# A nanobody against an acidic face of acyl carrier protein

How does a binder cover a hydrophobic patch flanked by negative charges? This site on acyl carrier protein from Methylobacterium sets leucine, methionine and alanine between acidic side chains. Burying the nonpolar surface is generally favourable, but taking water from a carboxylate is costly unless a polar partner replaces it.

Target sequence: MTEGAFLDELGTILDQPGPLARGQSLGAIETFDSLGILNIMALYDTLGLEVDPQRIAGAATTDDLIALAGAKLQA

Starting nanobody (VHH): QVQLQESGGGLVQPGGSLRLSCAASGGLTFSGVASWVRQAPGEGREWVSSIIWRLGATVYADSVKGRFTIARDNVKNTLYLLMDSLKSDDTAVYYCAKTRYVGSISGVQHWGQGTQVTVSS

This is the structural model for those sequences.
């Protein structure tokens, strides 16, 4: 999965009008709540990753979420 | 070809209990999100519960919280719904589903065939 596809999935999960951008603040997104975080966990699971919900909740920007996916994402 | 098969439905009195099972086969495995969805007569489909398969994280609709328990058996490739304290409002066809997201029936990847649950005195 590319970083662009990952950002597109995040936009869908968080009910945004389009893909999220690199470096975008998550704190301003009201749907970045307990349900949104569970769906982001499910996205990481499709990549074969087990990411703790606390690590997801602690992310400040989309770059933090990309970093949690590590080598599973391609530029 | 049937890849998700529900069982365990039936007729039960109010306050009763049932356990639903859903076996995956034909090369289908639960990965990502596994869900139960129900449809009452004359109504749309309603999301009931989901589990994130690898992590075991669970989430429930408010209408079933505290009464229903979703569970998985990775060895048997089987999803369960344990239903306690059943009410007449729980009468529906219950579908097992492999879904893209928790809390939603949007983007369902596979549907089961359904099993009838009837709660009546």
């Amino acid at each position: 999965m590319t970083e662009g596809a990952f950002l597109d999935e995040l936009g869908t999960i968080l009910d945004q009008p389009g893909p999220l951008a690199r470096g975008q603040s998550l704190g301003a997104i009201e749907t970045f709540d307990s349900l949104g975080i569970l769906n982001i966990m499910a996205l990481y699971d499709t990549l074969g990753l087990e990411v703790d919900p606390q690590r997801i909740a602690g992310a400040a920007t989309t770059d933090d979420l990309i970093a949690l996916a590590g080598a599973k994402l391609q530029a | 070809q049937v890849q998700l098969q529900e069982s365990g439905g039936g007729l039960v009195q109010p306050g009763g209990s049932l356990r639903l099972s859903c076996a995956a086969s034909g090369g289908l495995t639960f990965s990502g999100v596994a869900s139960w969805v129900r449809q009452a007569p004359g109504e749309g489909r309603e999301w009931v519960s989901s589990i994130i398969w690898r992590l075991g994280a669970t989430v429930y609709a408010d209408s079933v919280k505290g009464r229903f328990t979703i569970a998985r058996d990775n060895v048997k490739n089987t999803l369960y719904l344990l239903m306690d304290s059943l009410k007449s409002d729980d009468t529906a066809v219950y579908y097992c589903a492999k879904t893209r997201y928790v809390g939603s029936i949007s983007g369902v990847q596979h549907w089961g065939q359904g099993t009838q649950v009837t709660v009546s005195s």

All structures and outcomes here are computed predictions, untested by experiment. Numbering runs sequentially along each chain and follows no antibody scheme.

At the start, the binder's Gly32, in the CDR1 loop, hydrogen-bonds through its backbone to target Asp45. In CDR2, Ile52 rests against target Leu38, Met41, Ala42 and Asp45, while binder Arg54 and Leu55 reach the target loop carrying Glu50. In CDR3, Arg100 and Tyr101 engage target Glu9, and binder Val102 hydrogen-bonds to target Asn39. Every replacement is made in the current lead, the best binder so far, and is carried forward only if the variant improves on it.

## The three loops across the helical face

Q: In round 1, are glycine 32 to asparagine and tyrosine 101 to asparagine predicted to tighten binding?

A: No, the variant is predicted to bind less tightly, and the starting design stays. Binder Gly32 bonds to target Asp45 and binder Tyr101 to target Glu9, but the variant cannot be placed reliably on the target. This pairing cannot show which replacement is responsible.

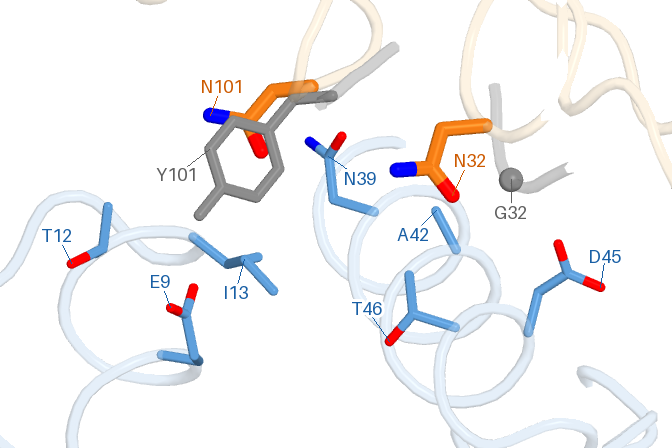
Glycine 32 to asparagine and tyrosine 101 to asparagine, with old side chains gray, new ones orange, and target residues including Glu9, Asn39 and Asp45 blue. Each close-up shows one of several predicted models, with close polar atoms joined by dashes; the text counts only contacts that most of the models share.

Q: With arginine 54 to histidine and alanine 57 to threonine, does round 2 retain less predicted affinity than the current lead?

A: No, it retains about the same, and neither is kept. Binder His54 gives up arginine's contacts with target Gly48 and Glu50, but stays against Asp45 and adds a backbone hydrogen bond to it. Binder Thr57 grazes target Leu38 as well as Met41. The gains and losses may cancel.

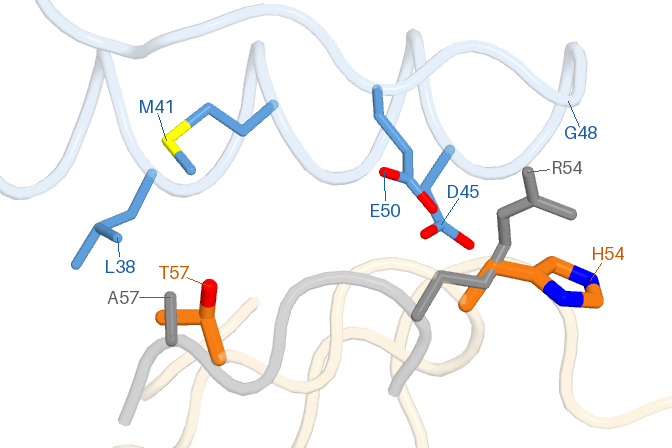
Arginine 54 to histidine and alanine 57 to threonine, with target Leu38, Met41, Asp45, Gly48 and Glu50.

Q: Is round 3, tyrosine 101 to asparagine alone, predicted to be an improvement?

A: No, a step backward. The binder's tyrosine hydrogen-bonds to target Glu9 and lies against Thr12, Ile13 and Asn39, whereas asparagine yields no dependable binding arrangement. It is probably too short to supply both the ring's surface and the hydroxyl's reach.

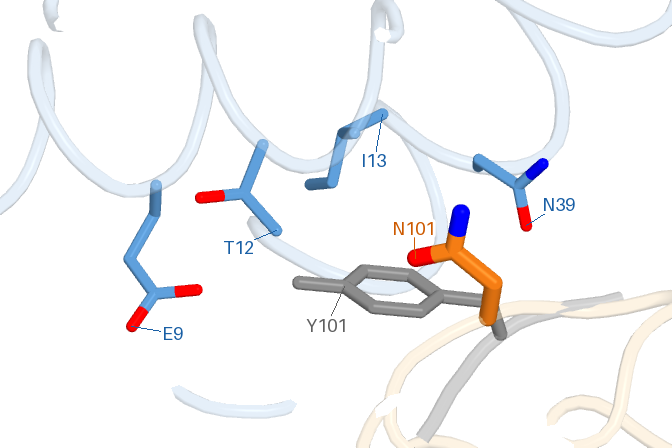
Tyrosine 101 to asparagine, with target Glu9, Thr12, Ile13 and Asn39.

Q: Suppose valine 33 to leucine and valine 102 to leucine are present, as in round 4. Is this a poorer binder?

A: No, it is modelled as about equally good, so the lead stands. Binder Leu33 firms up a faint contact with target Ala42. Binder Leu102 reaches target Leu35 and Leu38 while keeping the backbone bond to Asn39. The extra nonpolar contact brings no evident benefit.

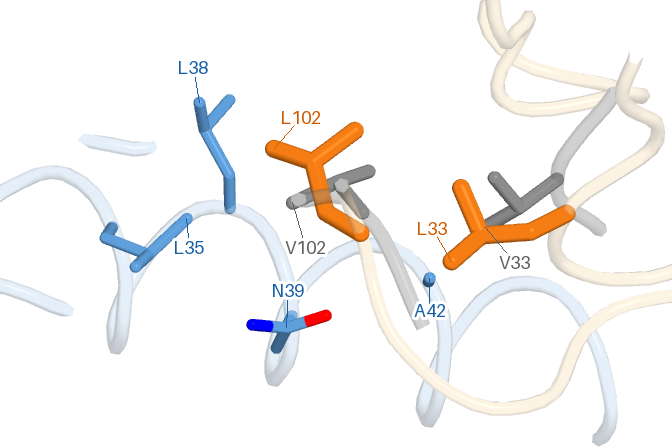
Valine 33 to leucine and valine 102 to leucine, with target Leu35, Leu38, Asn39 and Ala42.

Q: Would round 5, isoleucine 52 to leucine with arginine 54 to lysine, beat the current lead if built?

A: Probably not; they are predicted to be even, and the lead stays. Binder Leu52 only brushes target Leu38 and Met41, and binder Lys54 only skims target Glu50, where their predecessors sit snugly. Binder Tyr101 also leaves target Thr12. New contacts from binder Val59 and Val102 to target Leu35 may compensate.

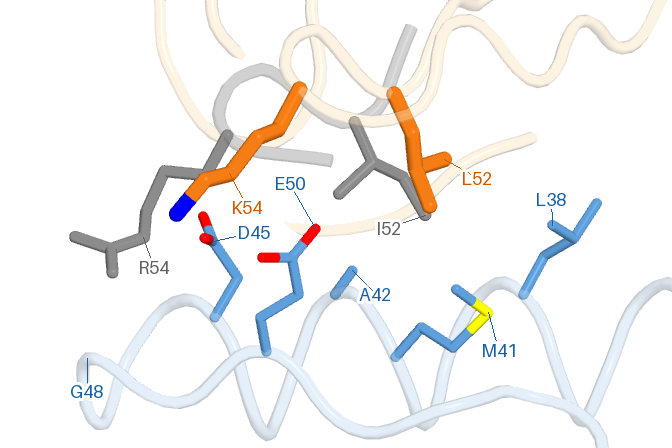
Isoleucine 52 to leucine and arginine 54 to lysine, with target Leu38, Met41, Asp45 and Glu50.

Q: Is tyrosine 101 to serine, in round 6, favourable or unfavourable for binding?

A: Unfavourable, by prediction. With serine, the model finds no convincing placement for the binder. Serine keeps a hydroxyl, but presumably cannot carry it out to target Glu9 or cover Thr12, Ile13 and Asn39 as tyrosine does.

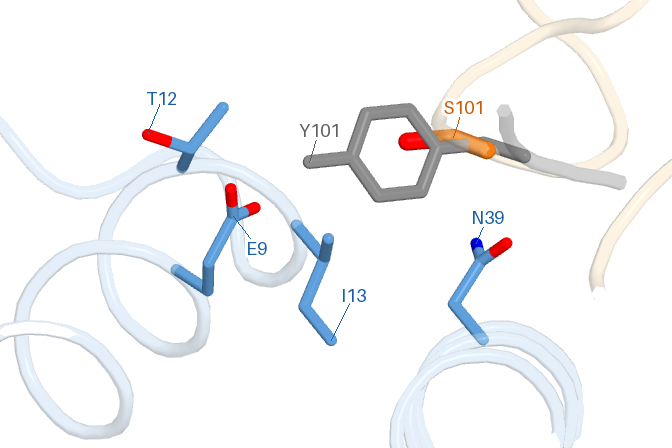
Tyrosine 101 to serine, with target Glu9, Thr12, Ile13 and Asn39.

## CDR1 and the base of CDR3

Q: Does serine 31 to aspartate, in round 7, give tighter predicted binding?

A: Yes, far tighter, and this variant becomes the current lead. Binder Ser31 lightly touches target Asp45, and aspartate lightly touches both Asp45 and Thr46. Elsewhere, binder Val102 settles against target Leu35 and Asn39. The local contacts do not explain so large a gain, especially with like charges close together; an effect on loop shape is possible.

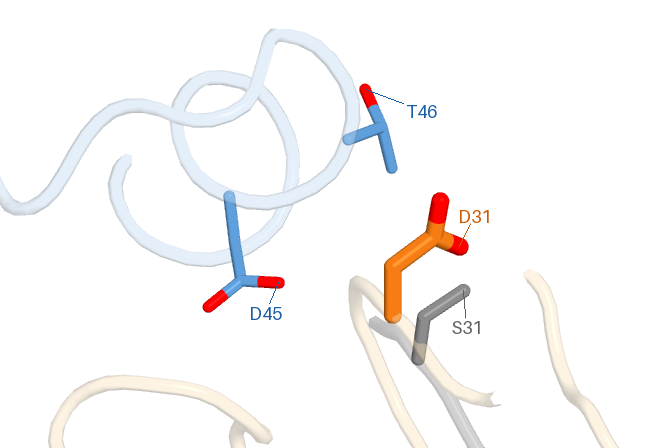
Serine 31 to aspartate, with target Asp45 and Thr46.

Q: Does round 8, aspartate 31 to methionine with arginine 100 to isoleucine, retain less predicted affinity?

A: Yes, far less. Binder Met31 has no lasting target contact, and binder Ile100 trades the salt bridge with target Glu9 for a glancing touch on Ala42. Binder Gly32 and Arg54 also lose hydrogen bonds to target Asp45. Both acidic flanks seem to suffer, though neither replacement can be singled out.

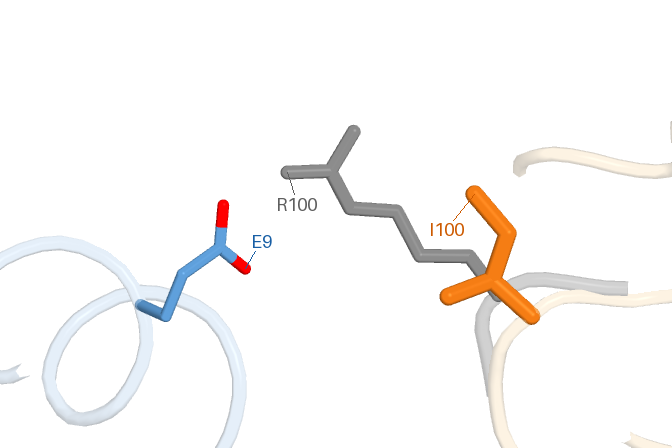
Arginine 100 to isoleucine, with target Glu9.

Q: Is threonine 99 to glycine, in round 9, predicted to improve on the current lead?

A: No, it is roughly equal and is set aside. Neither residue holds a contact with the target, yet the interface shifts. Binder Leu55 gains target Asp45, and binder Val59 and Val102 gain target Leu38. Meanwhile, binder Ile52 loses target Leu38 and Met41, and binder Gly32 loses its bond to target Asp45.

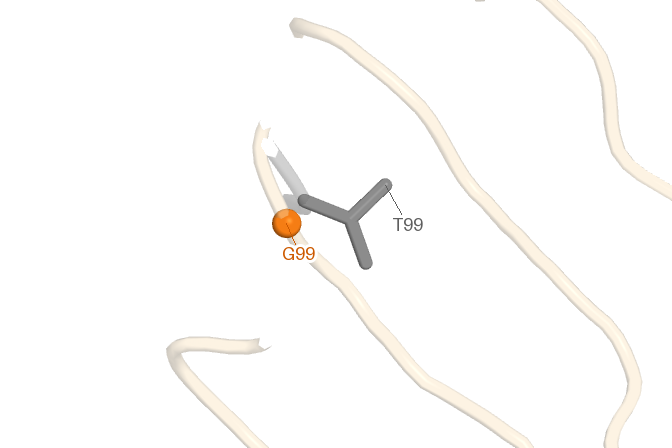
Threonine 99 to glycine, with no target residue near enough to draw.

## CDR2 and its neighbouring loops

Q: Suppose round 10 brings arginine 54 to glutamine and tyrosine 101 to serine. Is the binder expected to be poorer?

A: Yes, far poorer. In the current lead, Arg54 holds target Asp45 through a salt bridge and hydrogen bonding, and lies against Gly48 and Glu50. The variant has no trustworthy bound structure. Serine at binder position 101 is already unfavourable alone, so glutamine's share is unknown.

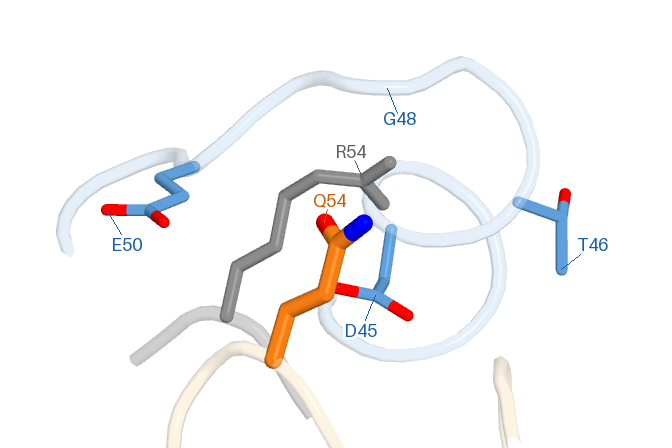
Arginine 54 to glutamine, with target Asp45, Thr46, Gly48 and Glu50.

Q: If built, would round 11, arginine 54 to tyrosine with tyrosine 101 to serine, beat the current lead?

A: Probably not; it is predicted to fall far short. Again the binder's placement is uncertain. The pair removes a positive charge beside target Asp45 and a ring beside target Ile13, and a new ring in CDR2 apparently cannot make up for that.

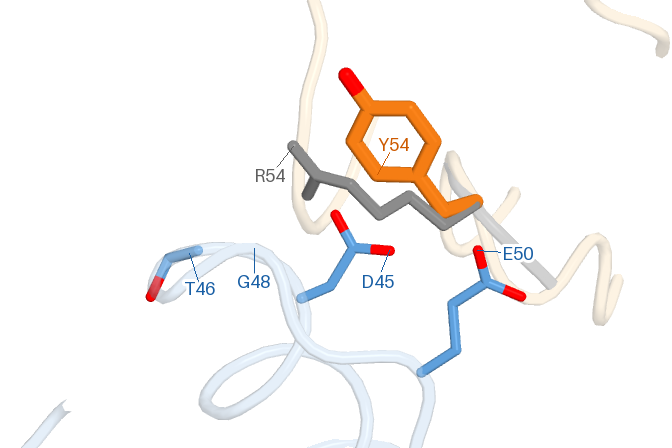
Arginine 54 to tyrosine, laid onto the earlier design's pose, with target Asp45, Thr46, Gly48 and Glu50.

Q: Is round 12, aspartate 31 to serine with leucine 55 to serine, favourable or unfavourable?

A: Unfavourable for predicted binding. Binder Ser31 loses the light touch on target Thr46, and binder Ser55 keeps target Glu50 but lets go of Met41. Binder Arg54 also parts from target Glu50, and binder Val102 from target Leu35. Undoing round 7 is a plausible cause, though it is not isolated here.

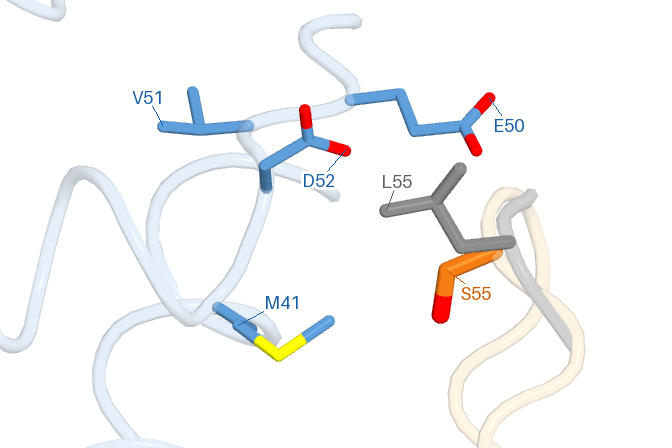
Leucine 55 to serine, with target Met41, Glu50, Val51 and Asp52.

Q: Does round 13, glycine 32 to glutamate, bind more tightly in the model?

A: No, far less tightly. Binder Glu32 loses the backbone bond to target Asp45, and binder Ile52 comes away from target Leu38, Met41 and Asp45. Binder Leu55 and Val59 do gain target Asp45 and Leu38, respectively. Since round 9 loses the same bond harmlessly, added bulk or charge repulsion is the likelier cause.

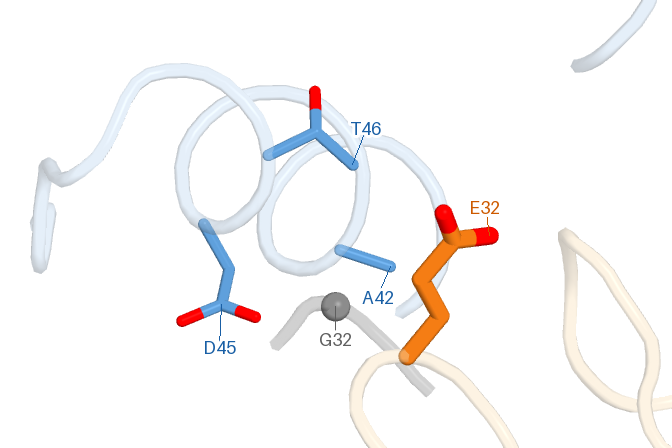
Glycine 32 to glutamate, with target Ala42, Asp45 and Thr46.

Q: With leucine 55 to serine and threonine 99 to glycine, does round 14 retain less predicted affinity?

A: No, it holds more, and both replacements join Asp31 in the current lead. Binder Ser55 keeps target Glu50 and drops Met41, while binder Gly99 remains out of contact. Binder Val102 no longer nestles against target Asn39. These contacts do not explain the gain. As glycine alone is neutral, the benefit may come from serine suiting a polar edge, or from the combination.

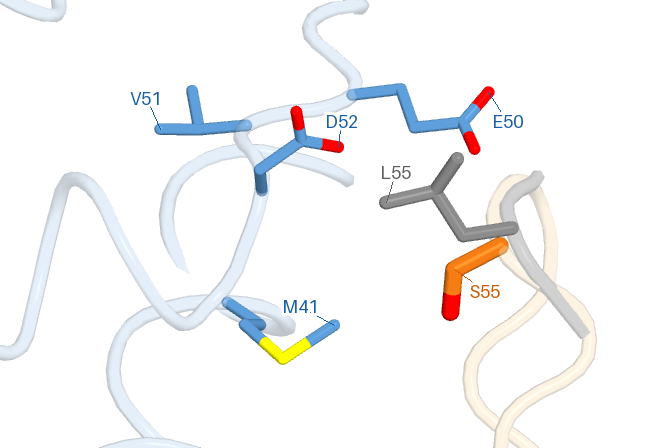
Leucine 55 to serine, with target Met41, Glu50, Val51 and Asp52.

## The nonpolar centre and its flanks

Q: Is round 15, glycine 32 to aspartate with isoleucine 52 to methionine, predicted to be an improvement?

A: No, a large step backward. In the lead, both positions meet target Asp45, and the isoleucine also covers Leu38, Met41 and Ala42. The variant gives no reliable complex. An acid at binder position 32 recalls round 13, but methionine may contribute too.

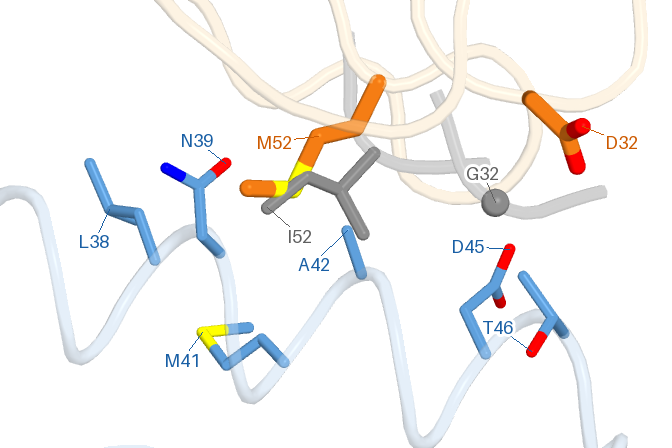
Glycine 32 to aspartate and isoleucine 52 to methionine, with target Leu38, Met41, Ala42 and Asp45.

Q: Suppose isoleucine 52 to leucine comes alone, as in round 16. Is the binder predicted to be poorer?

A: Yes, much poorer. Binder Leu52 keeps target Met41 and Ala42 but loses Leu38 and Asp45, and binder Arg54 loses its backbone bond to target Asp45. Binder Val59 and Val102 gain target Leu38 and Asn39, respectively. Branching close to the backbone may fit best here, although leucine's neutral showing alongside lysine in round 5 suggests that this depends on its neighbours.

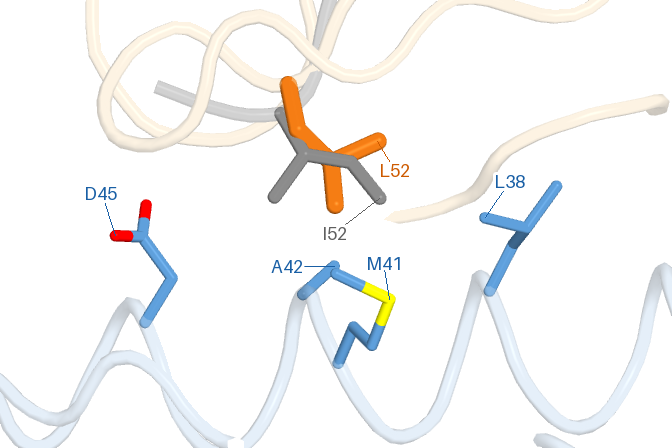
Isoleucine 52 to leucine, with target Leu38, Met41, Ala42 and Asp45.

Q: Would round 17, serine 55 to asparagine with tyrosine 101 to aspartate, beat the current lead if built?

A: Probably not; it is expected to fall far short. The lead's Ser55 meets target Glu50 and its Tyr101 meets target Glu9, Ile13 and Asn39, but the variant's contacts cannot be read with confidence. Losing the ring and adding an acid near target Glu9 may both hurt; asparagine's role is unresolved.

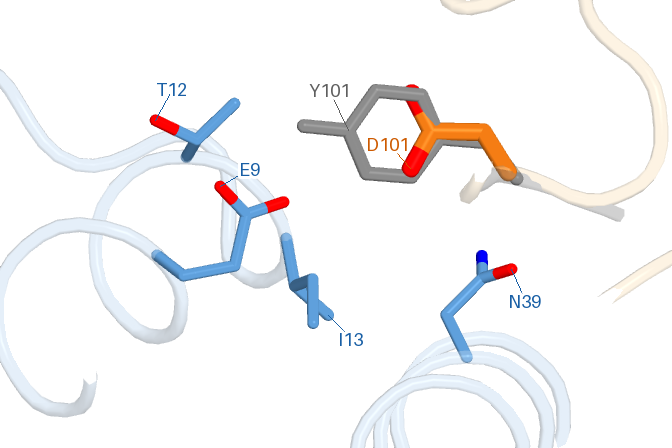
Tyrosine 101 to aspartate, laid onto the earlier design's pose, with target Glu9, Thr12, Ile13 and Asn39.

Q: Is round 18, aspartate 31 to serine with tyrosine 101 to arginine, favourable or unfavourable?

A: Strongly unfavourable, as computed. Binder Ser31 still grazes target Asp45 and Thr46. Binder Arg101 exchanges tyrosine's contacts for a hydrogen bond to the backbone of target Ile13 and a salt bridge with Asp15. Either replacement could drive the loss, and the new charge pair does not prevent it.

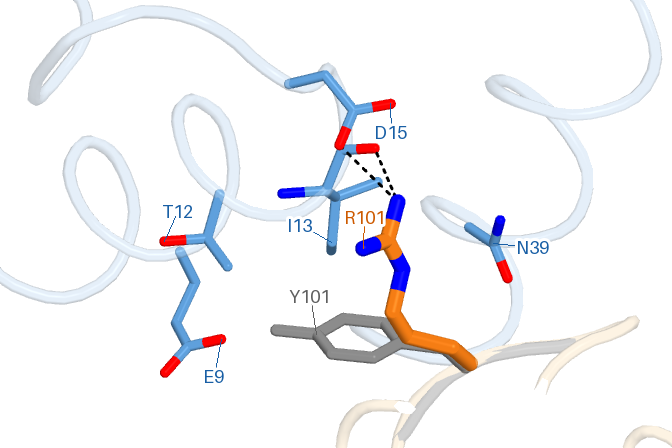
Tyrosine 101 to arginine, with target Glu9, Ile13, Asp15 and Asn39.

Q: Does round 19, isoleucine 52 to valine with valine 59 to leucine, give tighter predicted binding?

A: Yes, tighter, and both are kept. Binder Val52 holds target Met41, Ala42 and Asp45 while releasing Leu38. The faint contact at binder position 59 moves from target Leu38 to Leu35. Valine shares isoleucine's branching, which may preserve the fit, but the contacts do not explain the gain and neither replacement earns the credit alone.

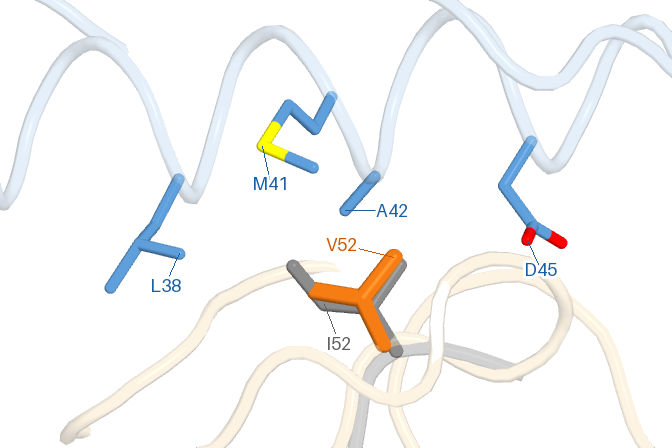
Isoleucine 52 to valine, with target Leu38, Met41, Ala42 and Asp45.

## The whole interface

The best design is that of round 19, predicted to bind far better than the start. It carries serine 31 to aspartate, isoleucine 52 to valine, leucine 55 to serine, valine 59 to leucine and threonine 99 to glycine.

Final sequence: QVQLQESGGGLVQPGGSLRLSCAASGGLTFDGVASWVRQAPGEGREWVSSIVWRSGATLYADSVKGRFTIARDNVKNTLYLLMDSLKSDDTAVYYCAKGRYVGSISGVQHWGQGTQVTVSS

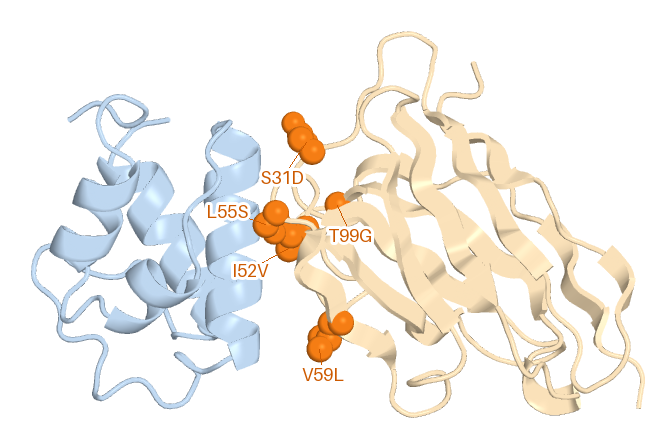
The final complex, with the target pale blue, the binder pale orange, and side chains that differ from the start as orange spheres.

The predictions favour compact nonpolar side chains in the centre and polar partners for the acids on either side. Centrally, binder Val52 covers target Met41 and Ala42, while binder Val102 covers target Leu35 and Leu38 and bonds through its backbone to Asn39. On one flank, binder Arg100 and Tyr101 pair with target Glu9, and the tyrosine also covers target Ile13. On the other, binder Gly32 and Arg54 hold target Asp45, although early variants tolerate histidine or lysine in place of that arginine. Around this core, the predictions favour aspartate at binder position 31, Ser55 together with Gly99, and Leu59 together with Val52.

They disfavour giving up the binder's Asp31, adding a side chain at position 32 (glutamate is the clearest case), shrinking Tyr101 to a small polar residue, and placing leucine at 52 in the later lead. Extra contacts alone are a poor guide, since neither more nonpolar surface nor a new salt bridge ensures better predicted binding.